The target is the archaeal signal recognition particle 19 kDa protein.

Target sequence: MGHGDDMVIWLANIDAARSRSEGRKLAKGVSLKGPQLKELSKAAHNIGLQSQRESEKKYPKDRANTDAPLDGRITVTKKYSKSKTLKLLADEVRRLRKEKSDQ

Starting nanobody, numbered sequentially like the target: EVQLVESGGGVVQPGGSLRLSCVASRIDYRLPLIAWYRQTPGNQRDWLATITSDDTTNYADSVKGRFTVSRDNAKNTVYLQMNSLRPEDTALYYCRDLLRNYWGQGTLVTVSS

This is the structural model for those sequences.
């Protein structure tokens, strides 16, 4: 059976610039332009999840493409479905981005 | 439509304490994922603390060690205990249901001598 109480969130999963075939798992309109691991990590903390960054991991569908960037992933505590977790993360990242831009 | 209601704000001297409460306007509404924010005039709401349905808590660095979020399921209430209050804690304090994106109207905390 499954081993993890954790869930893997790839940057590709929440990236508005990717198609679903390229790994996006959240609707484009609520996904993030240029998501970064640091902001996902902070968002995870703010919504009550524990997380760990793994910046050197390559999204599985990109592994044969030596020119694809190392986007990375976080692992987060599994408390909600993946789709709900992605939406909570995206919403909090947008709030954090607005906070930064309004300063 | 459900409205969250904060209470417990007031005027307190530096070093003092207050306990804020967050309840829903409907008695059958549960509070599984609640976060506290605060806002000063002209600024965005800053995140302070979150409590999940399994009572996991996380805090902003600015309040860690001074503020405690907790839940009383029998009363269907989430609390923010604020200790060692400072003048910079003066703000309008909000609770928010993160799953449903509902906000309260806020409760004012003023820390001054």
């Amino acid at each position: 059976m499954g081993h993890g109480d954790d869930m893997v969130i790839w940057l590709a999963n929440i990236d508005a610039a990717r198609s679903r075939s390229e790994g996006r798992k959240l609707a484009k309109g609520v996904s993030l332009k240029g998501p970064q691991l640091k902001e996902l990590s902070k968002a995870a903390h703010n919504i009550g999840l524990q997380s760990q960054r793994e910046s050197e991991k390559k999204y599985p569908k990109d592994r044969a493409n030596t020119d694809a960037p190392l986007d990375g992933r976080i692992t987060v505590t599994k408390k909600y479905s993946k789709s709900k977790t992605l939406k909570l993360l995206a919403d909090e990242v947008r709030r954090l981005r607005k906070e930064k831009s309004d300063q | 439509e459900v409205q969250l209601v904060e209470s417990g704000g007031g005027v307190v001297q530096p070093g003092g304490s207050l306990r804020l409460s967050c309840v829903a306007s409907r008695i059958d509404y549960r509070l599984p994922l609640i976060a506290w924010y605060r806002q000063t005039p002209g600024n965005q709401r800053d995140w302070l603390a979150t409590i999940t349905s399994d009572d996991t808590t996380n805090y902003a660095d600015s309040v860690k060690g001074r503020f405690t979020v907790s839940r009383d399921n029998a009363k269907n209430t989430v609390y923010l205990q604020m200790n060692s209050l400072r003048p910079e804690d003066t703000a309008l304090y909000y609770c928010r249901d993160l799953l449903r994106n509902y906000w309260g109207q806020g409760t004012l905390v003023t820390v001054s001598s």

All structures and effects on binding described here come from computational prediction, not from laboratory measurement.

We begin with P32K+T57K, in the binder's CDR1 and CDR2, where neither original residue holds a steady contact with the target. The pair comes out ahead in the prediction. Neither lysine makes a steady contact either, so the interface doesn't explain the gain. Both are carried into the template, our best design so far.

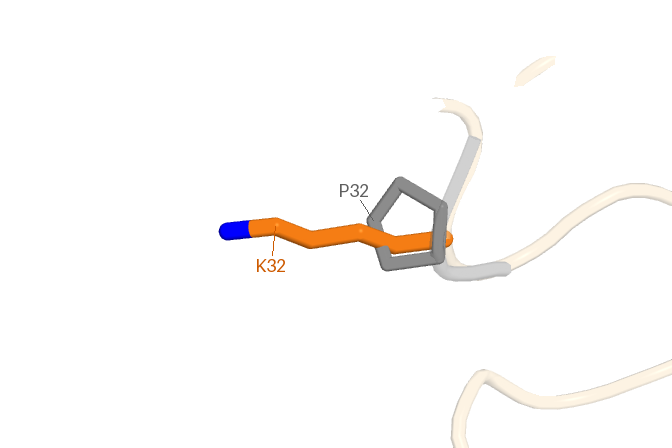
P32K, with no target residue near enough to draw; close-ups show old side chains in gray, new ones in orange and target residues in blue. The close-ups each come from a single predicted structure, whose polar contacts are dashed; the text follows the consensus of the predictions, so the two can differ.

Next is L98Y, in CDR3, where the leucine rests against the target's I47. The variant ranks far worse, and no reliable bound arrangement emerges. There may be too little room here for an aromatic ring, so leucine stays.

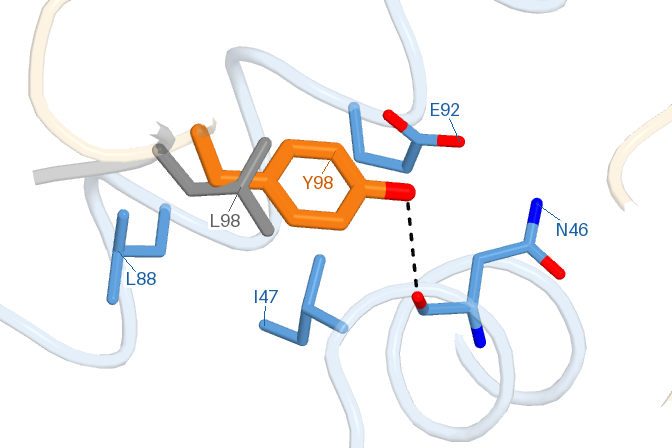
L98Y with target residues N46, I47, L88 and E92.

R96Y replaces a CDR3 arginine that forms a salt bridge with the target's E92 while lying near its like-charged R95. Predicted affinity falls. The tyrosine finds no steady partner, although the binder's Y37 picks up hydrogen bonds to both those target residues. The salt bridge is probably worth more than the nearby repulsion costs, and we keep arginine.

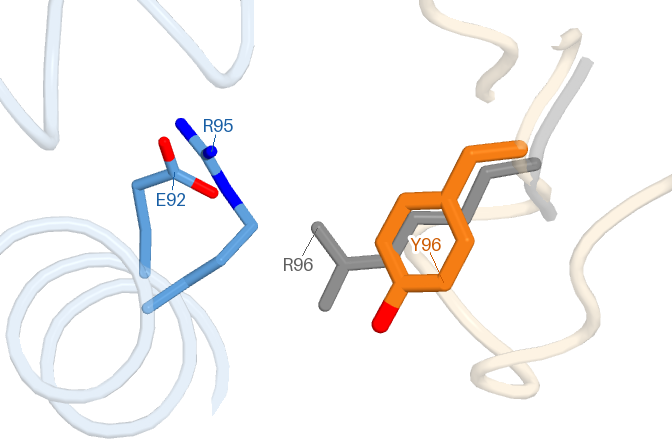
R96Y with target residues E92 and R95.

L33A shortens a CDR1 leucine that packs against the target's L88. This is a poorer predicted binder, and the template stands. Alanine only grazes the target's Y80 and no longer reaches L88, which suggests that this hydrophobic contact matters.

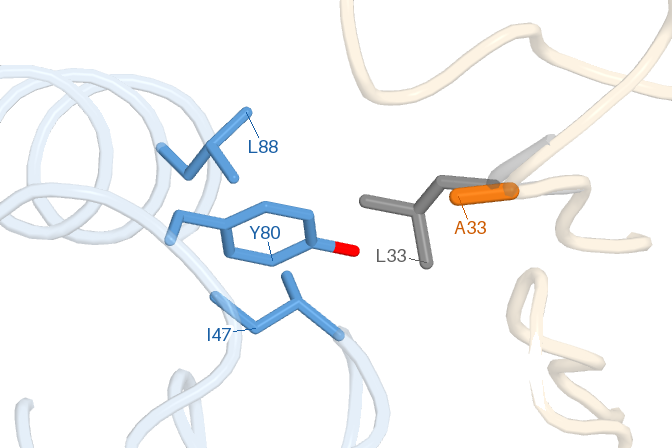
L33A with target residues I47, Y80 and L88.

Now take T52V+R96N. The CDR2 threonine lies against the target's G48 and K79, and the arginine pairs with its E92. The modelled interface deteriorates sharply. Valine retains only G48, while asparagine brushes the target's R95 and forms no salt bridge. Either loss could contribute, and both mutations are dropped.

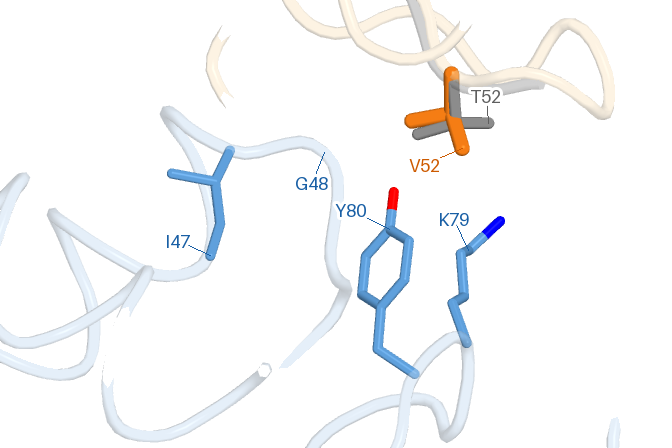
T52V with target residues I47, G48, K79 and Y80.

L33I exchanges the leucine touching the target's L88 for its isomer. It comes out far behind in the prediction. Isoleucine packs on the target's Y80 but misses L88. Because it branches closer to the backbone, the likely problem is shape, and leucine remains.

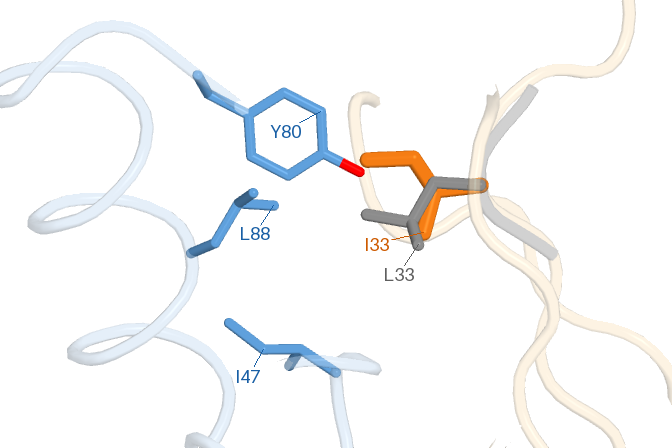
L33I with target residues I47, Y80 and L88.

In T52I+L98T, we change the threonine beside the target's G48 and K79 and the leucine on its I47. The combination ranks worse and is set aside. Isoleucine holds only K79, and the new threonine makes just glancing contact with the target's I47 and L88. Thinner packing at either site could be responsible.

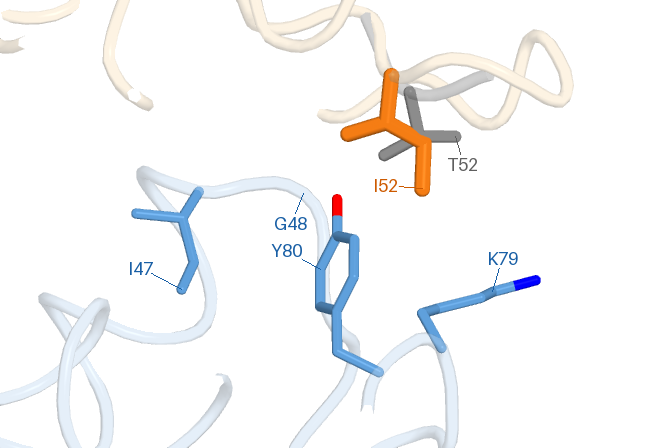
T52I with target residues I47, G48, K79 and Y80.

N58Y alters a CDR2 asparagine that hydrogen-bonds to the target backbone at H45 and L49 and packs against H45 and G48. Predicted affinity falls steeply, and the binder cannot be placed with confidence. A small amide suits close approach to a backbone, and tyrosine is plausibly too bulky to do the same. Asparagine is retained.

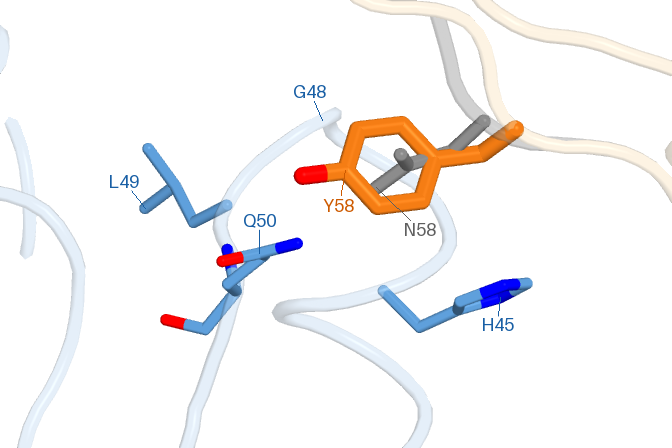
N58Y with target residues H45, G48, L49 and Q50.

L33A+R96W changes both the leucine on the target's L88 and the arginine paired with its E92. The result is a much poorer predicted binder, so the template holds. With no dependable pose, we have no new contacts to read. Alanine was already unfavorable alone, and giving up the positive charge may add to the cost.

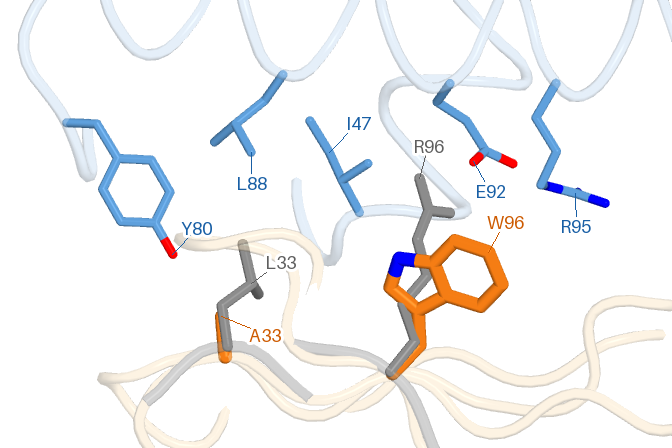
L33A+R96W laid onto the template's pose, with target residues I47, Y80, L88, E92 and R95.

T52F puts an aromatic ring in place of the threonine that touches the target's G48 and K79. The modelled interface improves. Phenylalanine spans the target's L49, K79 and Y80, and this broader nonpolar packing is the likely benefit. The valine and isoleucine tried here each touched just one residue. Framework contacts shift too: the binder's R45 gains a salt bridge to the target's E99, while its W47 loses a hydrogen bond to the backbone of the target's N46. F52 joins the template.

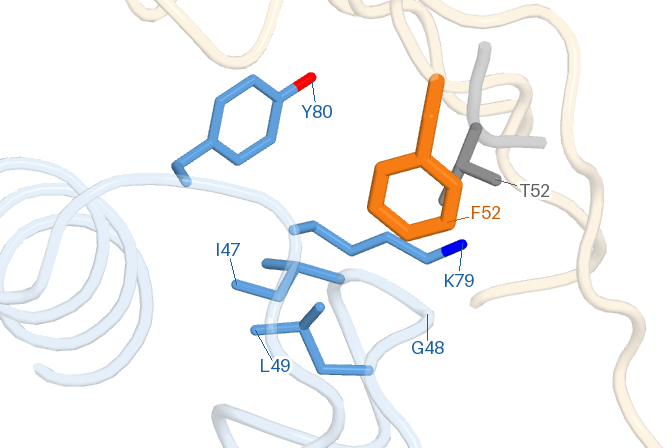
T52F with target residues I47, G48, L49, K79 and Y80.

On this template we revisit L33I, with the leucine now touching both Y80 and L88 of the target. The variant ranks worse and is discarded. Isoleucine again keeps Y80 and loses L88. Every replacement we can inspect at this position gives up L88, strengthening the inference that leucine's reach is what counts.

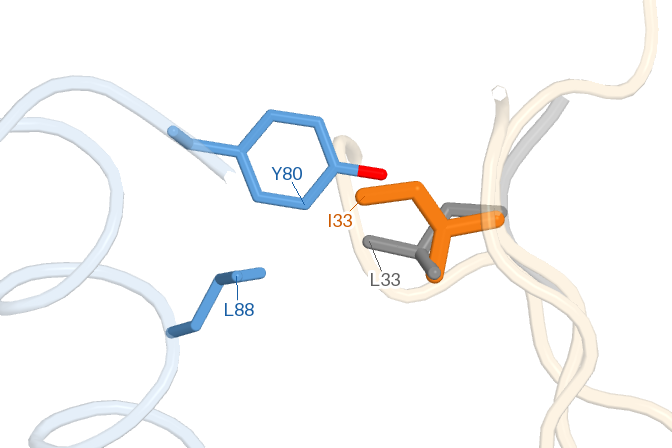
L33I with target residues Y80 and L88.

F52Y+S53A changes neighbors in CDR2. The phenylalanine covers the target's L49, K79 and Y80, and the serine hydrogen-bonds to Y80 through both backbone and side chain. In the prediction, the pair comes out far behind. Tyrosine preserves the packing and adds a hydrogen bond to the target's G48 backbone, but alanine scarcely meets Y80. Losing the serine's bonds is a plausible cause, though this step cannot clear the tyrosine. Neither is kept.

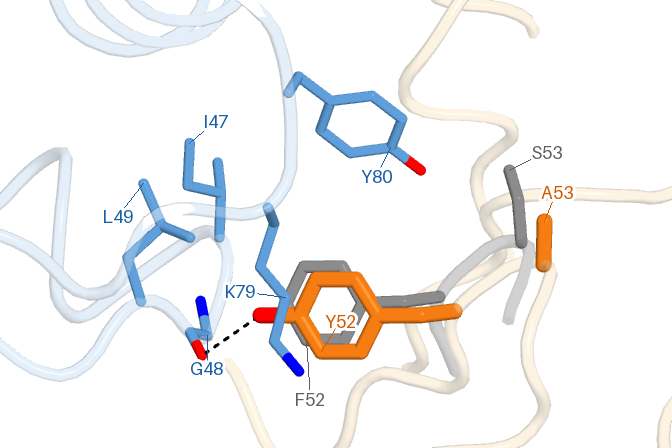
F52Y+S53A with target residues I47, G48, L49, K79 and Y80.

L99W enlarges a CDR3 leucine that packs against the target's K84. Predicted affinity rises. Tryptophan touches both Y80 and K84 on the target, and a backbone hydrogen bond to K84 appears. Its broad ring probably helps by lying along the lysine's hydrocarbon stem while also reaching the tyrosine. We carry W99 forward.

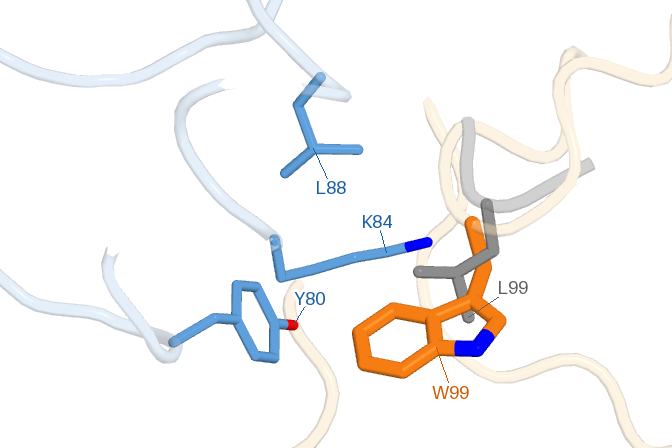
L99W with target residues Y80, K84 and L88.

Then comes T50S+S53D, both in CDR2. The threonine hydrogen-bonds to the target's I47 backbone, and the serine packs against its Y80 and hydrogen-bonds to it. The modelled interface deteriorates, leaving the template unchanged. S50 preserves the bond to I47, and D53 keeps its packing and side-chain bond to Y80, but the backbone bond there disappears. That loss, the added charge or the missing methyl at position 50 might each matter.

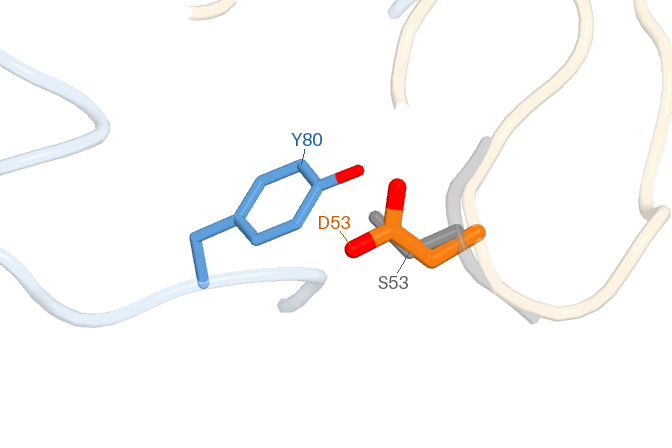
S53D with target residue Y80.

R96L puts a nonpolar side chain where arginine pairs with the target's E92, close to its R95. It ranks far worse. Leucine packs against R95, and the binder's R45 takes up a salt bridge with E92 but loses its backbone hydrogen bonds to the target's R95 and E99. The charge pair seems to work best from position 96, so arginine stays.

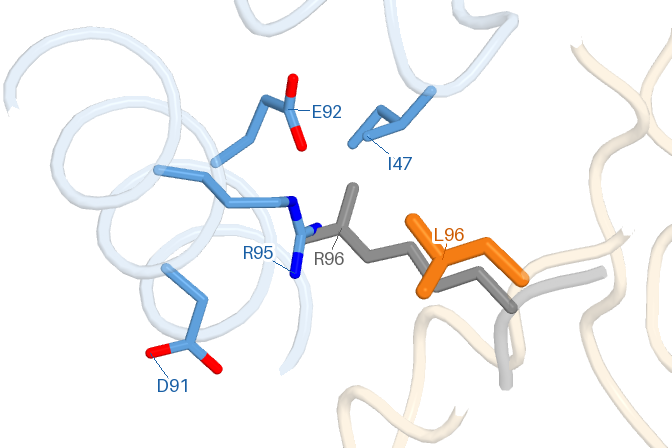
R96L with target residues I47, D91, E92 and R95.

W99Q replaces the tryptophan lying against the target's Y80 and K84. This variant is a poorer predicted binder. Glutamine still packs on K84 and hydrogen-bonds to it, but loses Y80. Leucine lacked that contact too, so touching both residues is probably tryptophan's advantage, and we keep it.

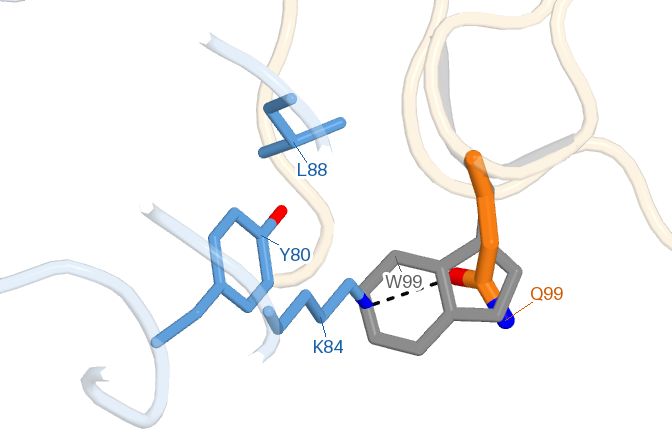
W99Q with target residues Y80, K84 and L88.

The best design overall is therefore P32K+T57K+T52F+L99W. It ranks far better than the starting nanobody, and its interface is predicted with confidence.

Its sequence is: EVQLVESGGGVVQPGGSLRLSCVASRIDYRLKLIAWYRQTPGNQRDWLATIFSDDTKNYADSVKGRFTVSRDNAKNTVYLQMNSLRPEDTALYYCRDLWRNYWGQGTLVTVSS

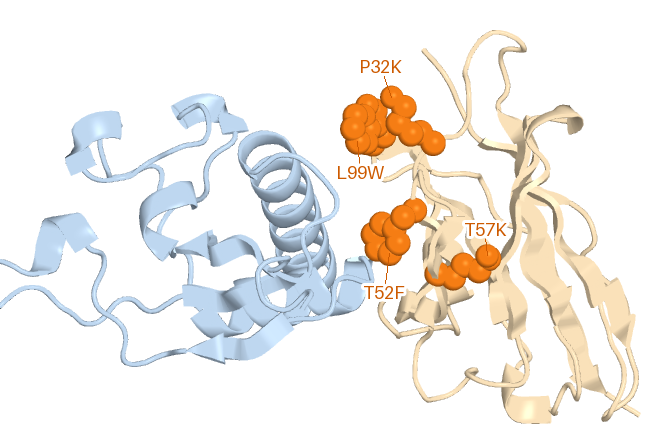
The whole final complex, with the target in pale blue, the binder in pale orange and side chains that differ from the start as orange spheres.

So what does this target want? The predictions favor aromatic packing around its Y80, from phenylalanine at binder position 52, which also covers the target's L49 and K79, and tryptophan at 99, which also covers its K84. They favor leucine at binder positions 33 and 98, against the target's L88 and I47 respectively, and arginine at 96 opposite its E92.

Small polar binder residues complete the modelled interface: N58 and T50 bond to the target backbone, and S53 to its Y80, although the last two were changed only in pairs. The binder's D54 and T56 engage the target's K79, and its framework touches the stretches around the target's N46 and R95, but those positions go untested.

The changes to avoid, as far as the predictions go, are shortening or reshaping the binder's L33, putting tyrosine at 58 or 98, removing the charge at 96 and trading the ring at 99 for a smaller side chain. Aromatic bulk is favored selectively, where it adds contact with the target's Y80 while keeping hold of the neighboring lysine.